The target was a bacterial precorrin-2 dehydrogenase.

Target sequence: MQYYPVNLDLKGKSCLVIGGGEVAFRKVERLLECGANVKVVAPKLGARIKELIKERKIEYLGTKYKKEFLKNAFLVIGATNNQTLNAHISEEAYNAHILCNIVDQPERCSFIVPAVIVRGDLTIAISTSGRSPALARKMRLDLEKSFGMEYAVFLELMGRIRNKILKSVNGQKTRKQLFKKIIDSDILTWLKNKEFSKIDAYLKKTLGVNLDFSDGLQSKQLFSNSKKTD

Starting minibinder: GRDRDEDDDDDSEAFEAADRIIDVLEERAEDFMRRGDYDDPDEEERYFEEAVKELKKLAEKATNPKARRELEFAIFYLDVALRAVRRRRQ

This is the structural model for those sequences.
């Protein structure tokens, strides 16, 4: 196994992106999704990166890369067309023990980014260790068809089911049997097909109660005015 | 109950609610499941927001408990999907 698969906690971590084009934007967008503190260096900035700077979502450090920008970085991504600069970034990151990814140059990387499918709290990562990006893309598309949004809903539903079981069922063995029964059930299929009555009937038979969704529906406030208060 | 006519009306309203749920999910939510068709995340979010608003209006008007329950579950489903879309945009 050449690469050790890990999930990186980037929340609050300083991440440096060197480049200002569309490739750099996609990297910045991904890092922001993880809650990183993103800093950008580039001689020219595309419109979408300029907008992020205006919105104060990322910090612009200037037009020229400097070694000093690495000292506080958790990781760096080189997303430039300048091969000499990319090599320099890679060498300095290596010497500073900073995680480094240079786009399209795997020999200069200390980490790689897999193809990812996200369905709420479910993440599926697909890596061919850089051997076939085309195969990884094909597999991602195929798995997106098999793992739809019903999985995000199932995980939320399981959180509510777990709370009911923990409150009303005594005995660790009995709880494990109920969890297994629900995981092995047809609930995912019924979610995919929007057969909600079958889910209710199954849970009533299995748990003796209906799940309460009214806490999300109270007072016509289902839609929050603020996207930042999830 | 002795008033089986009300039970028949209740079942009819539940079927209409289920049909509306299917229509909303097929027309407004379909693009969310195929995300590769649109590069506009704001349009994707708007489809789900409009779908939830429409189902919420139906739930407020529903007098049939079966119909209201179907709509409540559908709203829960779409609310989870909408939150998942918003998290990817943050």
């Amino acid at each position: 196994m050449q690469y050790y698969p890990v999930n990186l906690d980037l929340k609050g971590k300083s991440c440096l992106v060197i480049g200002g084009g569309e490739v750099a934007f996609r990297k910045v967008e991904r890092l922001l999704e993880c809650g990183a503190n993103v800093k950008v260096v580039a001689p020219k900035l595309g419109a979408r990166i300029k907008e992020l700077i205006k919105e104060r979502k990322i910090e612009y450090l200037g037009t020229k890369y400097k070694k000093e920008f690495l000292k506080n970085a958790f990781l760096v991504i080189g997303a430039t067309n300048n091969q000499t600069l990319n090599a320099h970034i890679s060498e300095e990151a290596y010497n500073a023990h900073i995680l480094c990814n240079i786009v399209d140059q795997p020999e200069r990387c200390s980490f790689i980014v897999p193809a990812v499918i996200v369905r709420g709290d479910l993440t599926i990562a697909i890596s061919t260790s850089g051997r076939s990006p085309a195969l990884a893309r094909k597999m991602r598309l195929d798995l997106e068809k098999s793992f739809g949004m019903e999985y995000a809903v199932f995980l939320e539903l399981m959180g509510r089911i777990r709370n009911k079981i923990l409150k009303s069922v005594n005995g660790q063995k009995t709880r494990k049997q109920l969890f297994k029964k629900i995981i092995d059930s047809d609930i995912l299929t019924w979610l995919k097909n929007k057969e909600f009555s079958k889910i209710d009937a199954y849970l009533k038979k299995t748990l003796g109660v209906n799940l309460d969704f009214s806490d999300g529906l109270q007072s016509k406030q289902l839609f929050s005015n603020s996207k930042k208060t999830d | 109950g002795r008033d089986r006519d009300e039970d028949d009306d209740d079942d009819s309203e539940a079927f209409e609610a289920a049909d509306r749920i299917i229509d909303v999910l097929e027309e407004r939510a379909e693009d969310f499941m195929r995300r590769g068709d649109y590069d506009d995340p704001d349009e994707e979010e708007r489809y789900f927001e409009e779908a939830v608003k429409e189902l919420k209006k139906l739930a407020e008007k529903a007098t049939n408990p079966k119909a209201r329950r179907e709509l409540e579950f559908a709203i829960f489903y779409l609310d989870v999907a909408l939150r998942a879309v918003r998290r990817r945009r943050q």

All structures and binding effects here are computational predictions; nothing was measured experimentally.

The first candidate, Phe76→Ile in the binder's third helix, was predicted to destabilize the complex. The phenylalanine had rested against target Val153, Glu156, Leu157, Arg160 and Phe213, whereas the mutant could not be placed reliably. A shorter, β-branched side chain probably could not span that surface. The starting design remained the incumbent.

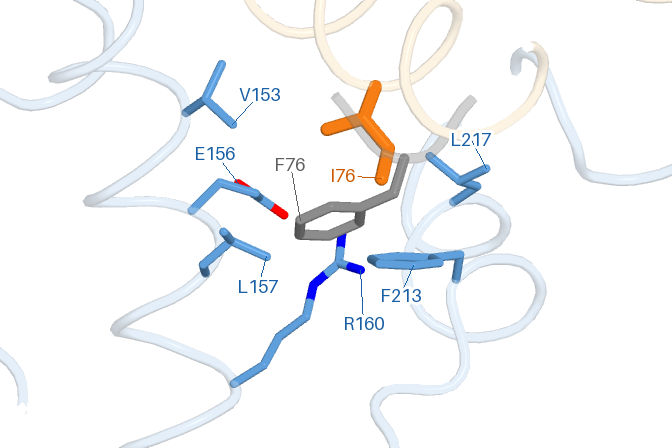
Phe76→Ile near target Val153, Leu157, Arg160 and Phe213, with the old side chain gray, the new one orange and target residues blue. The close-ups each come from a single predicted structure, whose polar contacts are dashed; a bond that most other predictions lack is treated as absent in the text.

Glu60→Ala, in helix 2, left the ranking essentially unchanged. Neither side chain held a lasting contact with the target. The binder moved, bringing its Asp79 and Arg83 against target Leu217 but its Glu30 near the similarly charged target Glu150. The mutation was not kept.

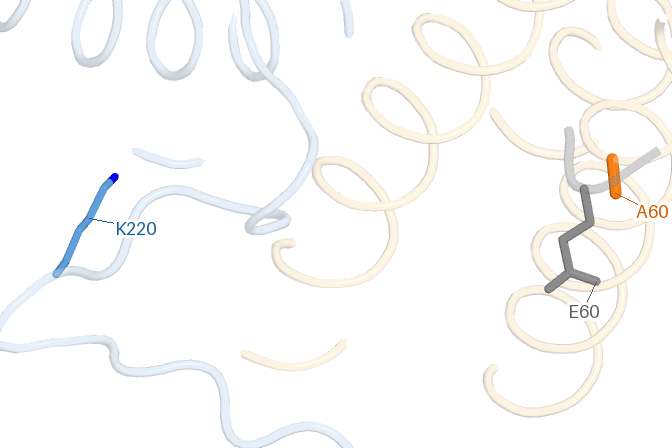
Glu60→Ala with target Lys220.

Glu49→Leu with Phe76→Gln ranked far lower and was discarded. No dependable binding mode emerged. Binder Glu49, in helix 2, had been outside the interface, so suspicion fell on the exchange of an aromatic ring for a polar amide at 76, though the two effects were not separated.

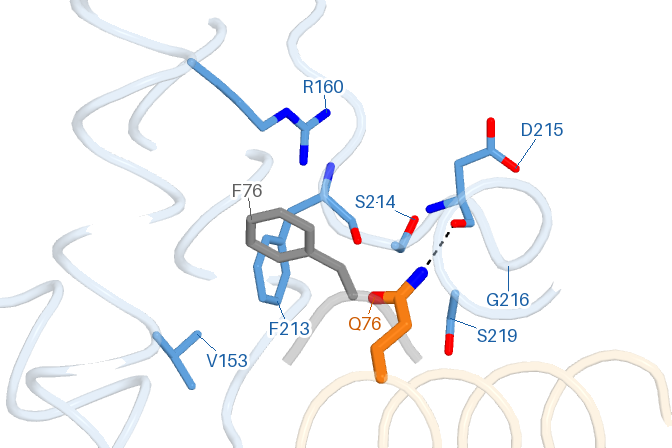
Phe76→Gln with target Val153, Arg160 and Phe213.

Val52→Ile, Glu70→Gln and Phe73→Leu together made no appreciable difference to predicted stability. In a shifted arrangement, binder Leu73 retained target Phe196, Ile199, Asp200 and Phe213 but no longer reached Leu157. Binder Gln70 leaned on target Ser197 without the glutamate's hydrogen bonds, while Ile52 grazed target Ser219 and Leu222. Leucine seemed tolerable at 73 in this company, but the incumbent stayed.

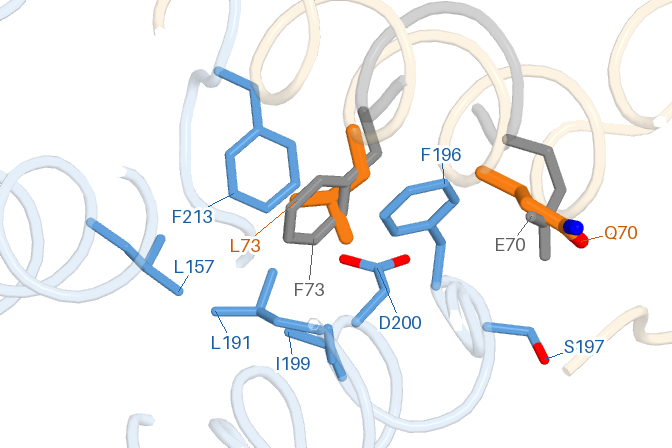
Phe73→Leu and Glu70→Gln with target Leu157, Phe196, Ser197, Ile199 and Phe213.

The candidate carrying Leu82→Ile and Arg83→Lys ranked level with the incumbent and was set aside. Binder position 82 made no stable contact either way. The binder repositioned, and its Lys83 only brushed target Leu217, giving up the arginine's salt bridge to target Glu156. That ion pair appeared dispensable.

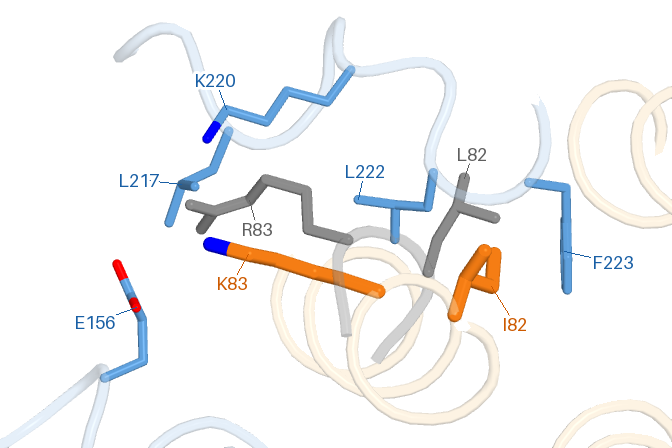
Arg83→Lys and Leu82→Ile with target Glu156, Leu217 and Leu222.

Ala59→Lys with Glu70→Gln was predicted to stabilize the complex and became the incumbent. Binder position 59, in helix 2, stayed clear of the target. Gln70 traded hydrogen bonds to target Ser197 for a light touch on Ser197 and Phe196, and the binder resettled with its Asp79 and Arg83 against target Leu217. These contacts did not explain the gain well, since similar ones had appeared in candidates that ranked no higher.

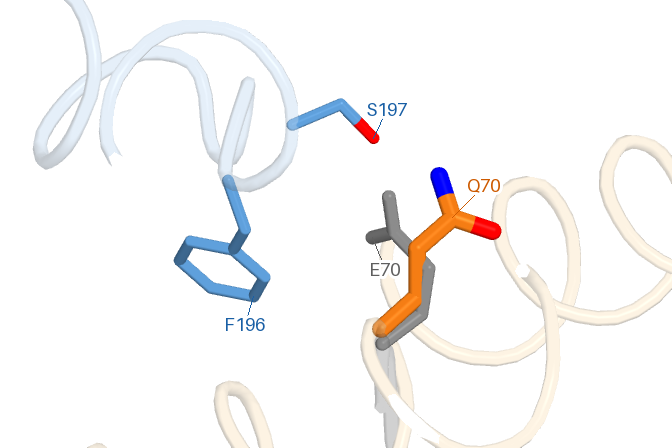
Glu70→Gln with target Phe196 and Ser197.

A large predicted destabilization followed Arg69→Gly, Glu72→Gln and Arg88→Val, all in helix 3, and they were dropped. The binder's position became uncertain. Its Arg69 had formed a salt bridge with target Asp200, hydrogen-bonded to the Leu211 backbone and lain against Phe213; the other replaced residues had made only glancing contacts. Glycine removes the side chain and tends to weaken helices, making it the likeliest, though unproven, cause.

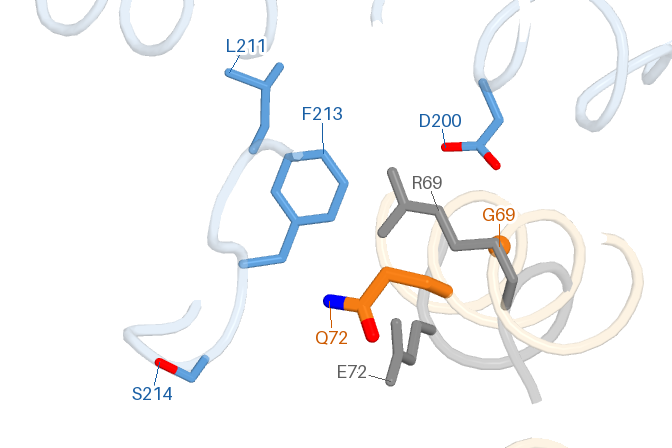
Arg69→Gly and Glu72→Gln with target Asp200, Leu211 and Phe213.

Glu26→Tyr and Phe76→Tyr ranked lower as a pair and were not retained. Binder Tyr26, in helix 1, reached target Lys192. Tyr76 kept most of the phenylalanine's neighbors and hydrogen-bonded to the backbone of target Glu156 and Leu157. However, the binder shifted, its residue 76 losing target Leu217 and its Phe73 losing Leu157. Burying a hydroxyl there may have cost more than the hydrogen bonds returned.

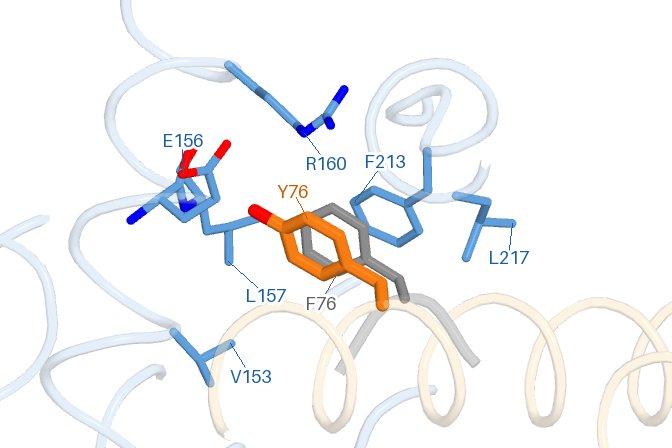
Phe76→Tyr with target Val153, Glu156, Leu157, Arg160 and Phe213.

Glu26→Met combined with Glu72→Tyr fell far lower in the ranking, leaving the incumbent in place. No trustworthy complex was obtained. Binder Glu26 had lacked a persistent partner and Glu72 had only skimmed target Phe213, so the old contacts offered little explanation.

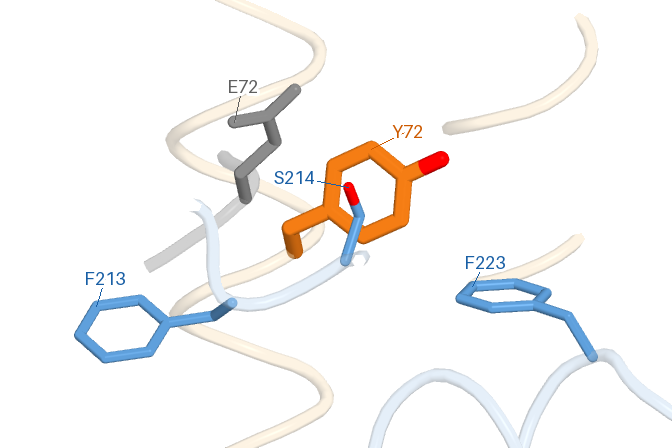
Glu72→Tyr with target Phe213, Ser214 and Phe223.

Tyr77→Asn plus Arg87→Lys, in helix 3, was predicted to destabilize the complex severely and was rejected. The mutant had no well-defined placement. Binder Tyr77 had covered target Val153, Leu191 and Phe196, a hydrophobic patch that small, polar asparagine would probably fill poorly. Lysine preserved the charge at 87, although disruption of the salt bridge to target Asp121 could also have contributed.

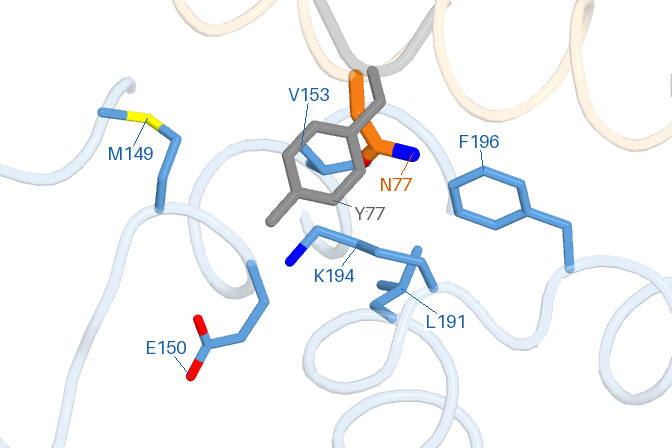
Tyr77→Asn, with the variant laid onto the earlier design's pose, beside target Val153, Leu191 and Phe196.

With Phe73→Val, Phe76→Tyr and Ala81→Ser, the candidate ranked lower and went no further. Binder Val73 fell short of target Leu157 and Ile199, Tyr76 again made backbone hydrogen bonds while losing target Leu217, and Ser81 touched target Met149 as alanine had. Reduced hydrophobic packing was a plausible cause, though no single mutation could be blamed.

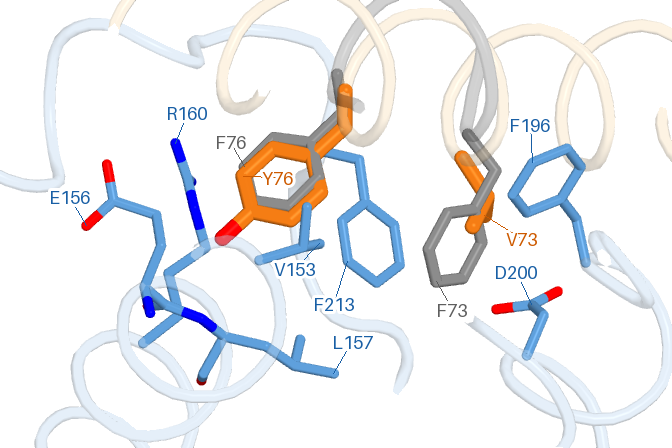
Phe76→Tyr and Phe73→Val with target Val153, Leu157, Phe196 and Phe213.

Ala74→Ile, alone in helix 3, was predicted to destabilize the complex, so alanine stayed. Both side chains met target Phe196, but the isoleucine found no additional partner, and binder Leu25 lost touch with target Lys194. The space beside Phe196 apparently suited a small residue.

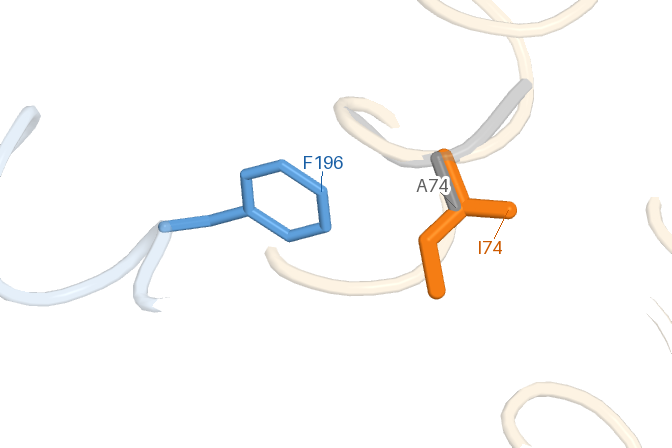
Ala74→Ile with target Phe196.

Phe15→Ile, Ile22→Leu and Asp23→Asn, all in helix 1, ranked higher and gave a new incumbent. Binder Leu22 settled against target Lys194 and Phe196, where isoleucine had made no lasting contact; Asn23 grazed Lys194, and Ile15 remained away from the target. Binder Tyr77 gained a hydrogen bond to the backbone of target Glu150, while binder Leu25 and Phe76 lost target Lys194 and Leu217, respectively. Extra cover over Phe196 may have helped, but the credit belonged to the group.

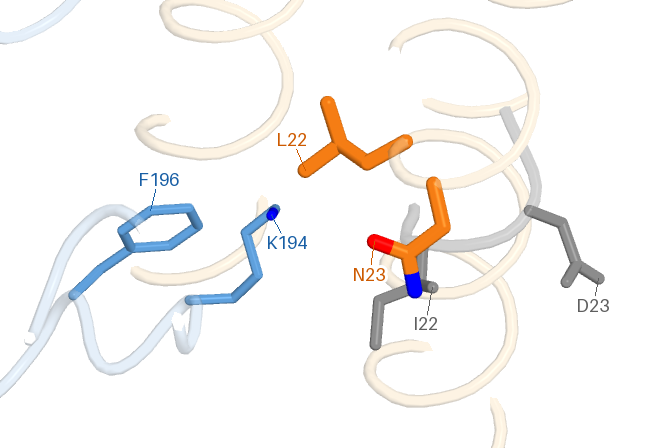
Ile22→Leu and Asp23→Asn, with the old binder laid onto the new pose, beside target Lys194 and Phe196.

Phe76→Ile, this time with Asp79→Gln, ranked much lower and was abandoned. Binder Ile76 kept target Arg160 and Phe213 but lost Val153, Glu156 and Leu157, and Gln79 made only slight contact with target Arg160 and Gly216. As the binder shifted, its Arg69 also left target Phe213. This supported the idea that isoleucine cannot bridge the surface the ring covered.

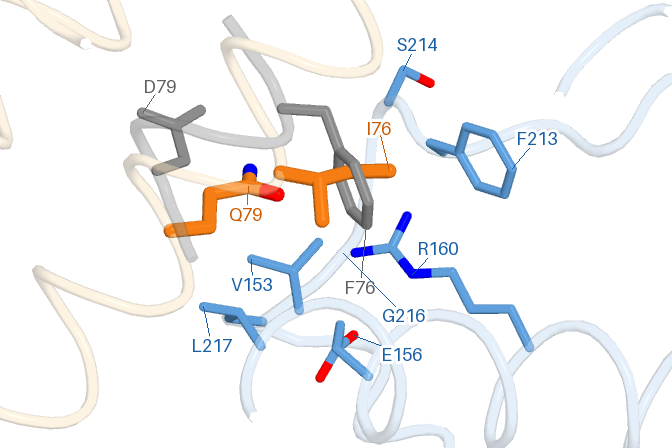
Phe76→Ile and Asp79→Gln with target Val153, Glu156, Arg160 and Phe213.

The single mutation Ala81→Leu was predicted to stabilize the complex and was carried forward. In the incumbent, this helix 3 alanine had no consistent contact; leucine reached target Met149. Binder Ala29 also met Met149, Phe73 gained target Leu191, and Glu26 replaced Tyr77 in hydrogen bonding to the backbone of target Glu150. The longer nonpolar side chain probably filled a gap beside the methionine.

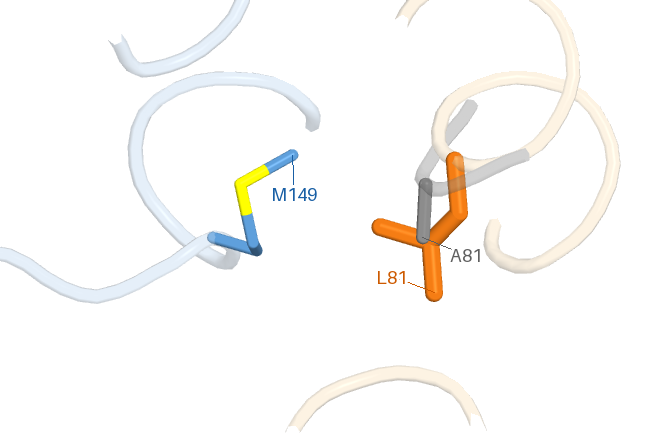
Ala81→Leu with target Met149.

Arg83→Val had little effect on the ranking and was not adopted. The valine kept contact with target Leu217 but could not form the salt bridge to Glu156. As with lysine earlier, losing that pairing carried no evident penalty, perhaps because exposed ion pairs compete with water.

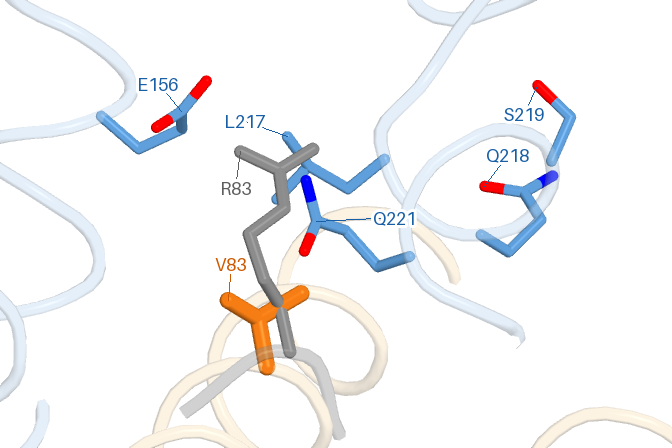
Arg83→Val with target Glu156 and Leu217.

Asp19→Ile, Gly36→Arg and Ala84→Ser together ranked higher and replaced the incumbent. Binder Ile19, in helix 1, lay against target Lys194, which aspartate had only brushed. Binder Arg36, in a loop, reached target Arg26 despite a nearby like charge on target Arg30. Binder Ser84 lightly touched target Gly120 and Met149, while binder Ala29 lost Met149. Added packing along the lysine and arginine side chains may have driven the gain, but no mutation was isolated.

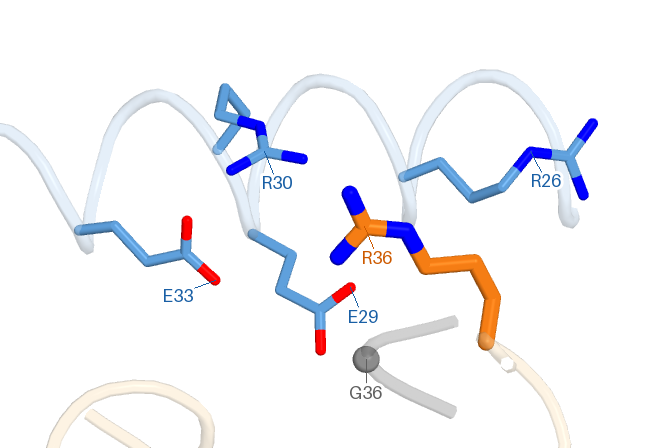
Gly36→Arg with target Arg26, Glu29, Arg30 and Glu33.

That candidate was the best overall and ranked far higher than the start, with a confidently predicted interface. It carried Phe15→Ile, Asp19→Ile, Ile22→Leu, Asp23→Asn, Gly36→Arg, Ala59→Lys, Glu70→Gln, Ala81→Leu and Ala84→Ser.

Final sequence: GRDRDEDDDDDSEAIEAAIRILNVLEERAEDFMRRRDYDDPDEEERYFEEAVKELKKLKEKATNPKARRQLEFAIFYLDVLLRSVRRRRQ

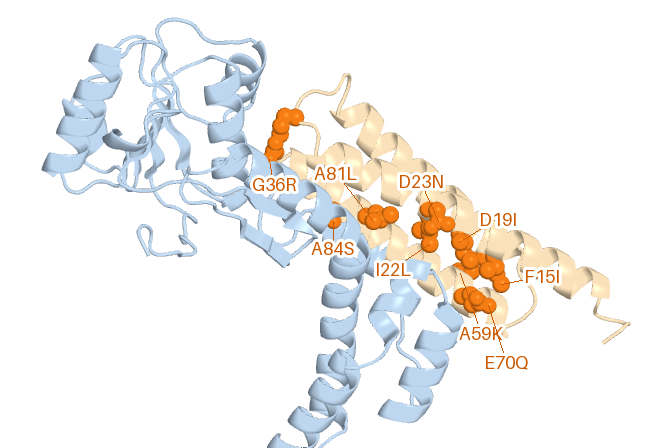
The final complex, with the target pale blue, the binder pale orange and side chains differing from the start as orange spheres.

The predictions favored a binder whose third helix laid large hydrophobic side chains over target Val153, Leu157, Leu191, Phe196, Ile199 and Phe213. Binder Phe76 had the strongest support, since every candidate replacing it, with isoleucine, glutamine or tyrosine, ranked lower. Tyr77 and Phe73 completed this core; leucine at 73 was tolerated in one combination. Binder position 74 preferred alanine to isoleucine beside target Phe196, whereas 81 preferred leucine to alanine against target Met149.

Around the core, the predictions favored keeping binder Arg69 paired with target Asp200 and placing aliphatic residues at 19 and 22 along target Lys194, although that evidence came from combined mutations. Binder Arg34, Arg87 and Arg88 paired with acidic target residues in the final model, but their individual worth was untested, and the salt bridge from binder Arg83 appeared optional. The changes to avoid were smaller or more polar replacements for the aromatics at 76 and 77, added bulk at 74 and, probably, glycine at 69.